# Mutating an antibody against a zinc-finger protein

One arginine stands out on a helix of our target, a transcription factor zinc-finger domain-containing protein from Gammaproteobacteria. Both chains of the starting antibody Fv meet it, the heavy with a salt bridge and the light with backbone hydrogen bonds.

Target sequence: MQCPKCLSDMTVIDYQGIEIDRCSDCFGMFFDHLEKEDLKALEGADSIDIGDEFVGARFNEILDVPCPKCNVKMDHVLHKEPFEIKFESCPQCHGAYFDAGEFRDYMEEEIFDQFQDIVRHIE

Starting antibody: VH: QVQLQQWGAGLLKPSETLSLTCGVYGESVSSSHWSWVRQPPGKRLEWIGEILRSGDTIYHPSLKSRVTISLDMSKNQFSLNLTSVTAADTAVYFCARLALRLLLSFDPWGQGTLVTVSS VL: DIQMTQSPSFVSASVGDRVTITCRASQGIYRYLAWYQQKPGKAPKLVIYAASRLQSGVPSRFSGSGSGTEFTLTISSLQPEDFATYYCQHVYEVISFGQGTKLEIK

Predicted complex (target, then binder):
């Protein structure tokens, strides 16, 4: 499986029974099935989202990339209020791709409820 | 492959505006991130800033108040303006592609333009 | 901001020698490090990206290693055309270069 942004290989990470594909170079992450219930089980986002947020921000400018699983163009999800949340979502498999640092930010206490609600709406 | 060629005036007086242009060949300027890097005589390379494919910019904090980097989609070019120049701005200026597939390394580079600020 | 320190500042070596150049970051930068070769009057040329990946068209005698805070560029058998100044570069909030290592051929 290739990273949709930098084209490097992705490695599978098993985290609390959830499989995540992470790019070996830019450390962006693809969640094959990201559901509201799965987010409650994911603790220690820092242990899987290990990339640099400033590097991730530069990759964040790449849009309209193929889903690494389905090879269809992913949608850019953008919600600005009260906290800015942005990521790529596959319209076919509903997988989600996050640039380095994004997932770890959205799992913070202040942002988490908004993030969960966004994930429920794209299911 | 992709090539960069740059041009602009190389001799300036203090307080003038440095203006350089980089032409992009073999790739759309909208398909990548682009940067300006300078090298004062005998010194290290200094990153000035970049323009992202979205048009958003990131500038070195020490230059932020004087620097503008712009895209020109119709000419497939990007440019550097640096205002209120002094002798400290004397350097060779390079344009370069900030390559995403090379994990934000610079490749290719323009040929360089020596800019001298006279007294 | 992150400071990049290269060592040594100068290397004097003979054709066929192994040369190692070190770059240290003031904080961990994972693998966000590149190496460039610059000859007098020329633009830099990318040699190594992502700490250890060889750029297309660069001879296999060049290799890079390291992660975190310490990185090395190695030339396994020095050639006359390898005379140049070498710079490391990292990406964080700001993009920064090391001060350079000048490699002179005896």
């Amino acid at each position: 499986m290739q990273c949709p942004k930098c084209l490097s290989d992705m490695t599978v990470i098993d985290y609390q029974g959830i499989e995540i594909d992470r790019c070996s170079d830019c450390f962006g992450m693809f969640f094959d099935h990201l559901e509201k219930e799965d987010l409650k089980a994911l603790e220690g986002a820092d242990s899987i989202d290990i990339g640099d947020e400033f590097v991730g921000a530069r990759f964040n400018e790449i849009l309209d990339v193929p889903c690494p699983k389905c090879n269809v163009k992913m949608d850019h999800v953008l919600h600005k209020e009260p906290f800015e949340i942005k990521f790529e979502s596959c319209p076919q498999c509903h997988g989600a791709y996050f640039d380095a640092g994004e997932f770890r930010d959205y799992m913070e206490e202040e942002i988490f409820d908004q993030f969960q609600d966004i994930v429920r709406h794209i299911e | 492959q992709v090539q960069l060629q740059q041009w602009g005036a190389g001799l300036l007086k203090p307080s003038e505006t440095l203006s350089l242009t980089c032409g992009v060949y073999g790739e759309s300027v909208s398909s990548s991130h682009w940067s300006w890097v300078r090298q004062p005589p005998g010194k290290r390379l200094e990153w000035i800033g970049e323009i992202l494919r979205s048009g958003d910019t990131i500038y070195h904090p020490s230059l932020k108040s004087r620097v503008t980097i712009s895209l020109d989609m119709s000419k497939n070019q990007f440019s550097l303006n640096l205002t209120s120049v002094t002798a400290a701005d004397t350097a060779v200026y390079f344009c370069a592609r900030l390559a995403l597939r090379l994990l934000l390394s610079f490749d290719p580079w323009g040929q360089g333009t020596l800019v001298t600020v006279s007294s | 901001d992150i400071q990049m320190t290269q060592s040594p500042s100068f290397v004097s070596a003979s054709v066929g020698d192994r040369v190692t150049i070190t770059c240290r970051a003031s904080q961990g930068i994972y693998r966000y490090l590149a190496w460039y070769q610059q000859k007098p009057g020329k633009a830099p040329k990318l040699v190594i990206y992502a700490a250890s990946r060889l750029q297309s068209g660069v001879p296999s005698r060049f290799s890079g290693s390291g992660s975190g805070t310490e990185f090395t560029l190695t030339i396994s058998s020095l050639q006359p055309e390898d005379f140049a100044t070498y710079y490391c570069q990292h990406v964080y909030e700001v993009i920064s270069f090391g001060q350079g290592t000048k490699l002179e051929i005896k």

Every structure and binding outcome here is a computer prediction, and none has been measured. Residues marked heavy or light are the antibody's, and all others are the target's. Numbering runs sequentially along each chain, without an antibody scheme. Each variant is compared with the parent sequence, the best design so far.

## Light Y92S

Light Tyr92 lies against Asp52 and Phe54, and its backbone hydrogen-bonds to Arg58. Is shrinking it to serine bad news for binding?

No, predicted binding improves greatly, and the mutation is kept. Serine retains the backbone bond and hydrogen-bonds to Asp52. A small polar group probably suits this acidic neighbour better than a bulky ring.

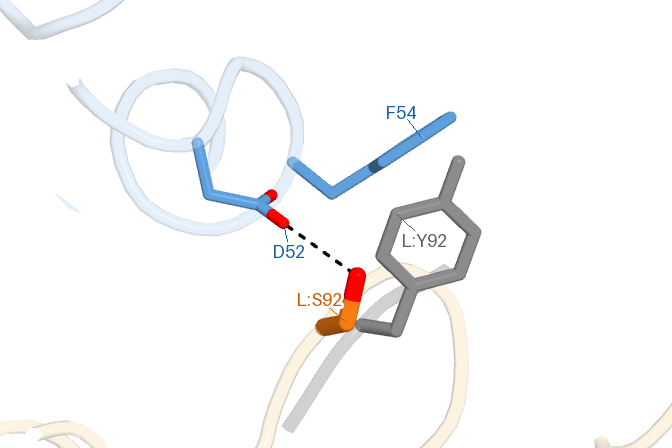
Light Y92S beside Asp52 and Phe54, with the old side chain gray, the new one orange and target residues blue. Only one of the repeated predictions is pictured each time, with dashes for its possible hydrogen bonds; the discussion ignores those that don't recur across predictions.

## Heavy L52Y/light Y32Q

Heavy Leu52 touches Glu61, while light Tyr32 contacts Phe27, Asp52 and Val55 and bonds to the Asp52 backbone. What is the net effect of tyrosine and glutamine in their places?

A gain in modelled binding, and both carry forward. Heavy Tyr52 still meets Glu61, while light Gln32 keeps only Val55. The ring may cover Glu61 better, but this pair alone cannot assign credit.

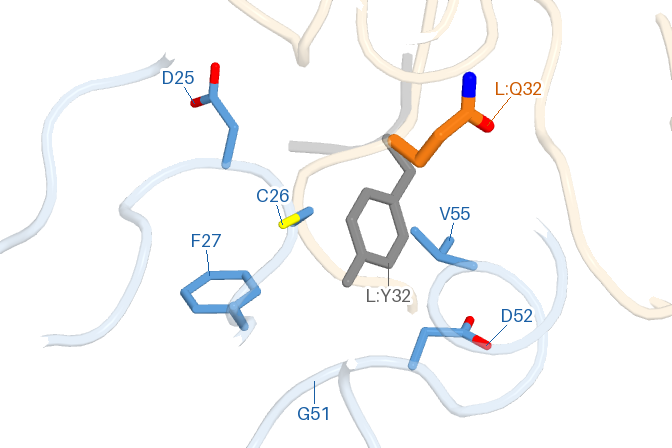
Light Y32Q near Phe27, Asp52 and Val55.

## Heavy Y52W/R53H

Heavy Tyr52 rests on Glu61, and heavy Arg53 on Ile62. Do tryptophan and histidine bind better?

No, predicted binding stays about the same, so the parent sequence stands. Tryptophan reaches Arg58 as well as Glu61, and histidine bonds to the Glu61 backbone. Lost contacts with Ile62 may offset these additions.

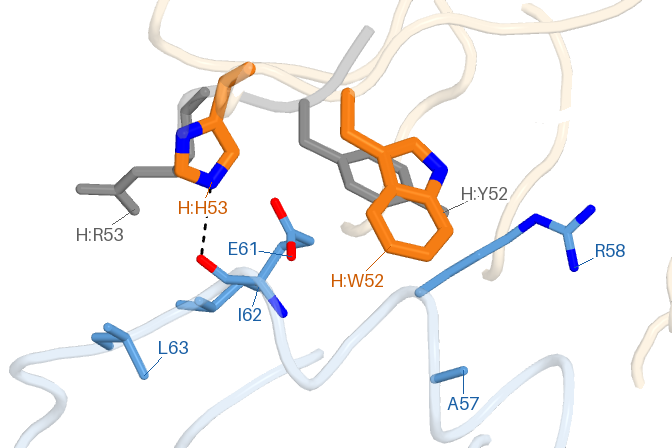
Heavy Y52W/R53H around Arg58, Glu61 and Ile62.

## Heavy L104I/light R31K

Heavy Leu104 sits against Val55, Arg58 and Phe59. Light Arg31 pairs with Asp25, bonds to the Ser24 backbone and touches Phe27. Which binds more tightly, the parent sequence or the isoleucine and lysine variant?

Neither, as computed, and the variant is set aside. Isoleucine meets the same three residues and lysine keeps both polar links, so these conservative swaps seem to preserve the essential chemistry.

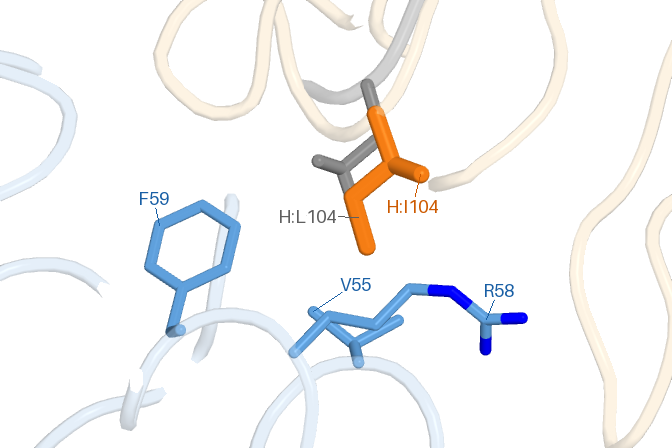
Heavy L104I against Val55, Arg58 and Phe59.

## Heavy L100P/light Y30L

Heavy Leu100 contacts Phe59 and Ile62. Light Tyr30 runs along Ile50, Gly51 and Asp52, bonding to the Ile50 backbone. What follows from substituting proline and leucine?

Binding is predicted to be enhanced, and both join the parent sequence. Proline keeps the same partners, light Leu30 meets Phe27 and Gly51, and heavy Arg53 gains a salt bridge to Asp64. A stiffer loop, the new hydrophobic contact or that bridge could each contribute.

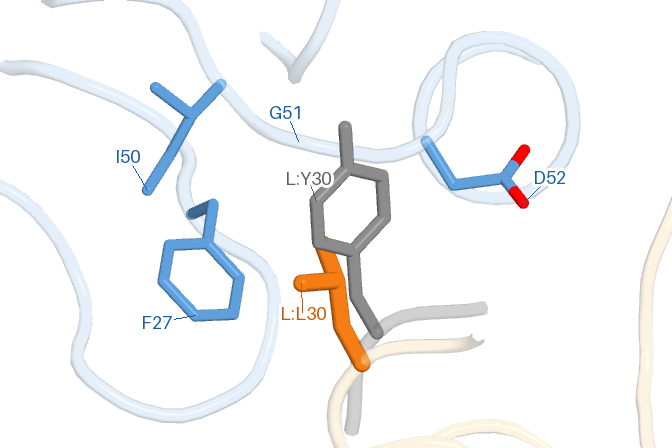
Light Y30L among Phe27, Ile50, Gly51 and Asp52.

## Light S92R/I95L

Light Ser92 holds Arg58 through a backbone bond, and light Ile95 just grazes that arginine. Are arginine and leucine here likely to be harmful?

Yes, predicted binding falls sharply, and we discard them. No reliable pose emerges, so contacts cannot explain the loss. A long cation beside Arg58 might crowd or repel it, though the leucine could also be responsible.

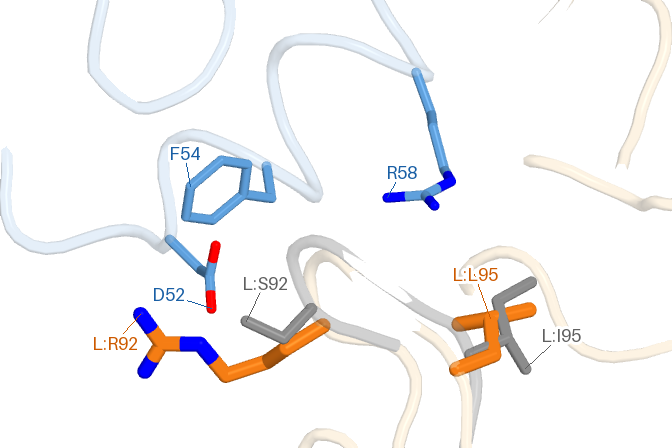
Light S92R/I95L laid onto the earlier pose, near Asp52, Phe54 and Arg58.

## Light R53K

Light Arg53 forms a salt bridge with Asp25. Would lysine be bad news?

No, it is good news for predicted binding, and we keep it. Lysine preserves the bridge and adds a hydrogen bond to Ser8, while light Arg31 regains Phe27. Its compact charged tip plausibly fits better between Ser8 and Asp25.

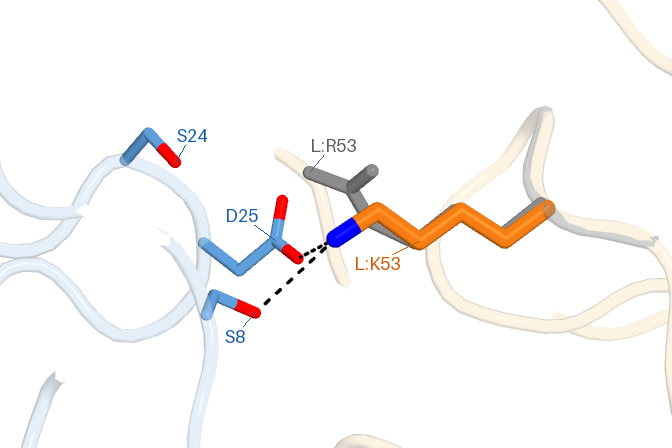
Light R53K beside Ser8, Ser24 and Asp25.

## Light R31V

Light Arg31 leans on Phe27 and Asp25, forming a salt bridge with the latter. What does valine do on balance?

It has no net effect on computed binding, and arginine stays. Valine merely touches Asp25. The lost bridge appears dispensable, perhaps because light Lys53 still pairs with that acid.

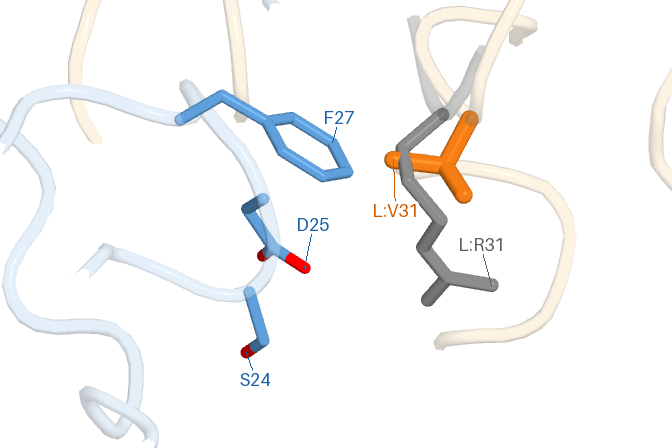
Light R31V near Ser24, Asp25 and Phe27.

## Heavy Y52L

Heavy Tyr52 lies against Glu61. Does returning to leucine improve binding?

No, modelled binding is worse, so tyrosine remains. Leucine still touches Glu61, but heavy Arg53 loses its bridge to Asp64 and heavy His33 loses Ile62. This reversal isolates a benefit of tyrosine, which may help position its neighbours.

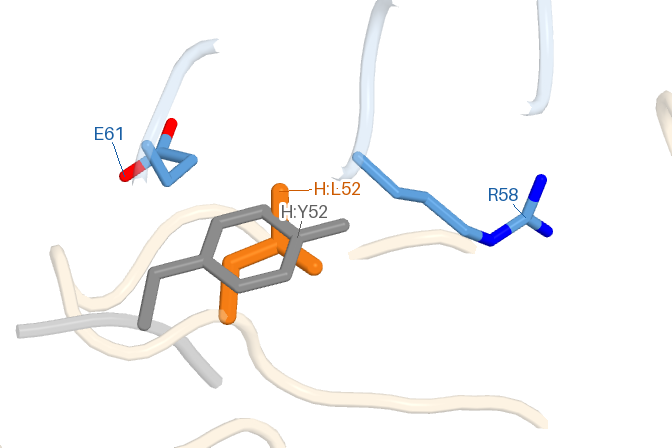
Heavy Y52L beside Arg58 and Glu61.

## Light R31G/E93Y

Light Arg31 contacts Asp25 and Phe27, while light Glu93 touches Phe54 and bonds through its backbone to Arg58. Which holds tighter, the glycine and tyrosine variant or the parent sequence?

The parent sequence is predicted to, and it stands. Glycine makes no lasting contact, while tyrosine keeps the glutamate's partners. Glycine may loosen the loop, or removing negative charge near Arg58 may cost attraction.

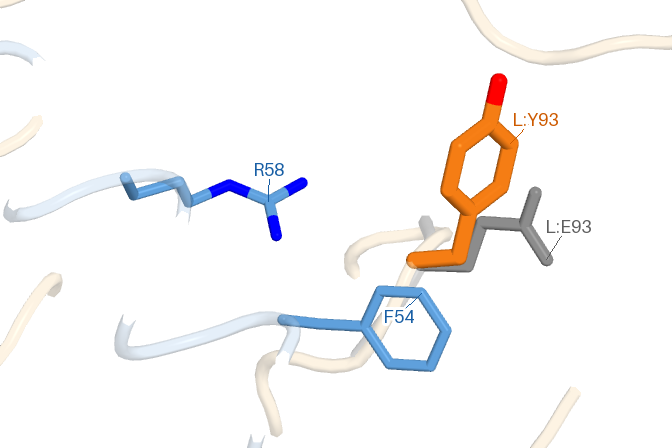
Light E93Y next to Phe54 and Arg58.

## Heavy H33F/P100V

Heavy His33 bonds to the Arg58 backbone and touches Glu61 and Ile62, while heavy Pro100 meets Phe59 and Ile62. How would you sum up the effect of phenylalanine and valine?

Greatly reduced binding is predicted, and neither is kept. The antibody adopts a different pose, with phenylalanine on Phe59 and Ile62 and valine on Asp25, Cys26 and Phe59. Phenylalanine cannot supply histidine's hydrogen bond, a possible cause, though proline's rigidity is lost too.

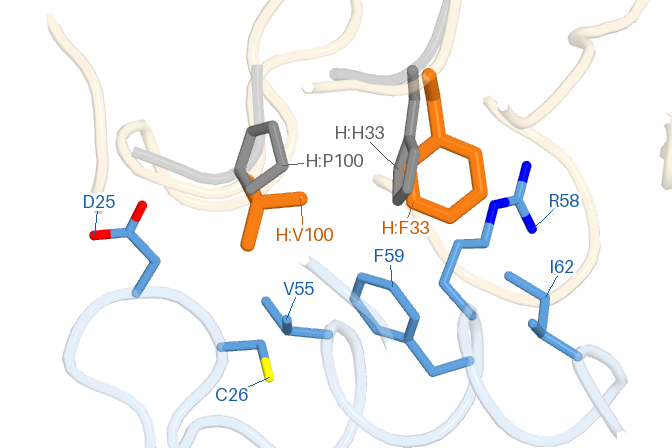
Heavy H33F/P100V near Asp25, Arg58, Phe59 and Ile62, with the old binder laid onto the new pose.

## Heavy E50L/light A50S

Heavy Glu50 forms a salt bridge with Arg58, and light Ala50 scarcely reaches Asp25. Should we expect harm from leucine and serine?

Yes, the computed loss is large, and the pair is dropped. Leucine touches Arg58 without balancing its charge, and the Asp64 bridge also disappears. These losses probably outweigh serine's new hydrogen bond to Asp25.

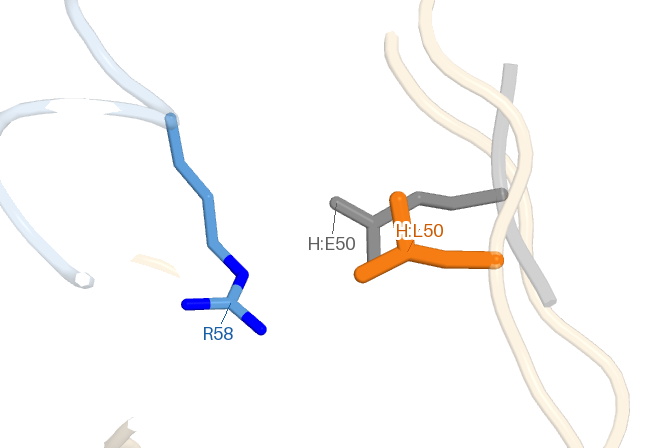
Heavy E50L facing Arg58.

## Heavy R101Y/light L33F

Heavy Arg101 rests on Leu7, while light Leu33 has no persistent target contact. Do tyrosine and phenylalanine spell bad news?

The prediction is neither good nor bad, so the parent sequence stays. Tyrosine spreads over Lys5, Cys6 and Leu7, and phenylalanine finds no regular partner. Extra contact with this loop apparently adds little.

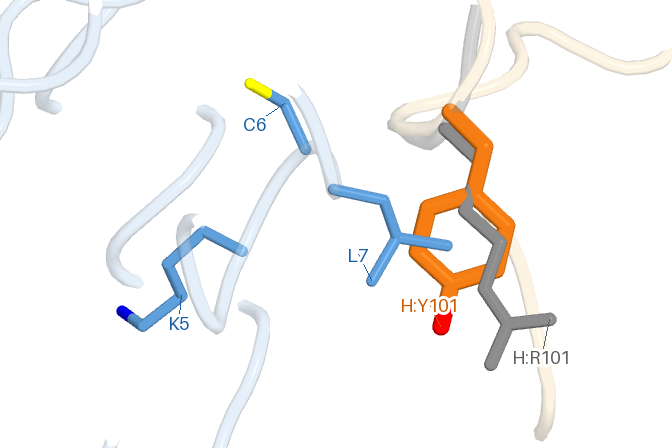
Heavy R101Y along Lys5, Cys6 and Leu7.

## Light I95F

Light Ile95 only brushes Arg58. What is the net result of enlarging it to phenylalanine?

A large loss in predicted binding, so isoleucine is retained. The ring presses on Arg58, the pose shifts, and heavy His33 loses its bond to the Arg58 backbone. Heavy Glu50 also stops packing against that arginine. There seems to be no room for a ring here.

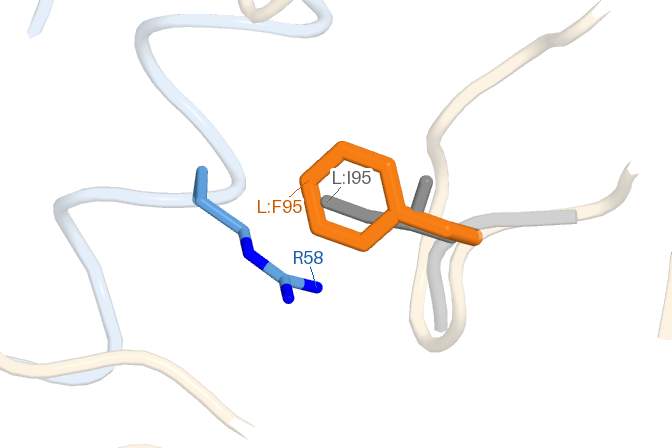
Light I95F beside Arg58, with the old binder laid onto the new pose.

## Heavy Y52L/D56N

Heavy Tyr52 touches Glu61, and heavy Asp56 puts a like charge near it. Do leucine and asparagine strengthen binding?

No, computed binding weakens, and both are left behind. Asparagine hydrogen-bonds to Glu61, but the Asp64 bridge and an Ile62 contact vanish, as with heavy Y52L alone. Relieving the repulsion apparently cannot make up for losing tyrosine.

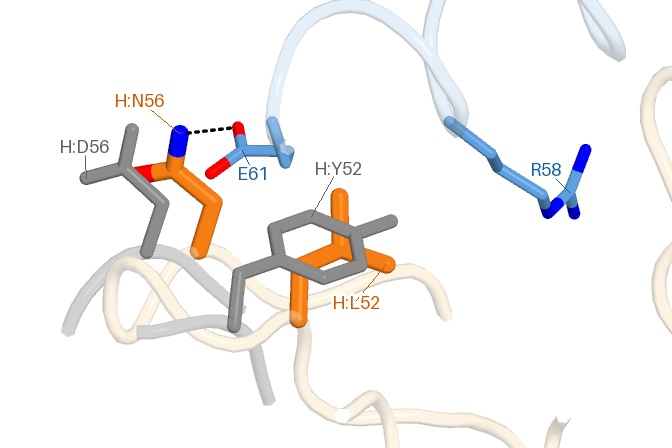
Heavy Y52L/D56N near Arg58 and Glu61.

## Heavy L103M/light E93D

Heavy Leu103 nestles against Asp25, Cys26 and Phe59, while light Glu93 touches Phe54 and bonds to Arg58. Which binds more tightly, the methionine and aspartate variant or the parent sequence?

The parent sequence does in the prediction, and it is retained. Methionine adds Cys6, but aspartate loses the backbone bond to Arg58. That loss may explain the decline, although neither mutation is tested alone.

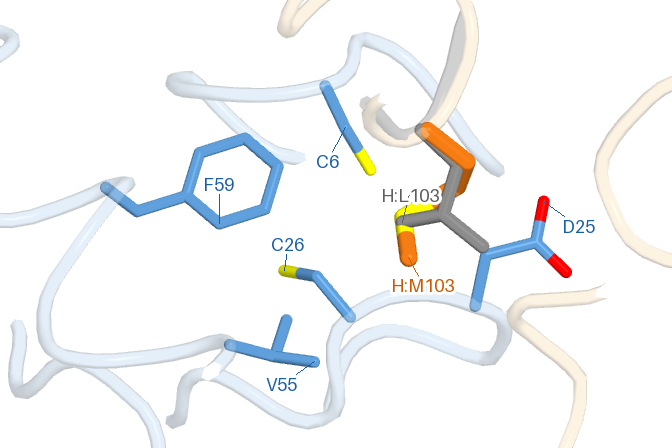
Heavy L103M among Cys6, Asp25, Cys26 and Phe59.

## What this target wants

The best design carries heavy L52Y/L100P and light Y30L/Y32Q/R53K/Y92S. It is predicted to bind far better than the start, with a confidently modelled interface.

Final antibody: VH: QVQLQQWGAGLLKPSETLSLTCGVYGESVSSSHWSWVRQPPGKRLEWIGEIYRSGDTIYHPSLKSRVTISLDMSKNQFSLNLTSVTAADTAVYFCARLAPRLLLSFDPWGQGTLVTVSS VL: DIQMTQSPSFVSASVGDRVTITCRASQGILRQLAWYQQKPGKAPKLVIYAASKLQSGVPSRFSGSGSGTEFTLTISSLQPEDFATYYCQHVSEVISFGQGTKLEIK

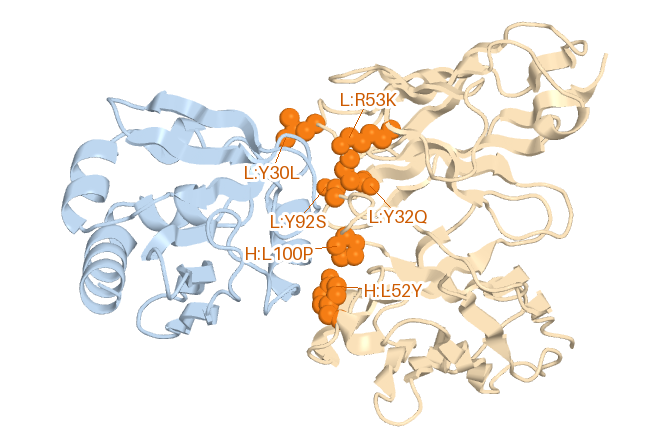
The final complex, with the target pale blue, the binder pale orange and side chains that differ from the start as orange spheres.

The predictions favor a closely fitted polar setting for Arg58: an acid at heavy 50, a hydrogen-bonding histidine at heavy 33, and backbone bonds from light Ser92 and Glu93. Serine in place of tyrosine at light 92 gives the clearest single gain.

Around that centre, they favor nonpolar side chains at heavy 100, 103 and 104 against Phe59 and its neighbours, an aromatic ring at heavy 52 against Glu61, and lysine at light 53 between Ser8 and Asp25. Heavy Pro100, light Leu30 and light Gln32 belong to improving pairs, so their individual worth is unresolved. Light 31 and heavy 101 appear more tolerant.

The predictions warn chiefly against disturbing Arg58. Every large loss involves a mutation beside it, whether adding bulk or positive charge or removing a polar partner, and added contacts elsewhere do not compensate.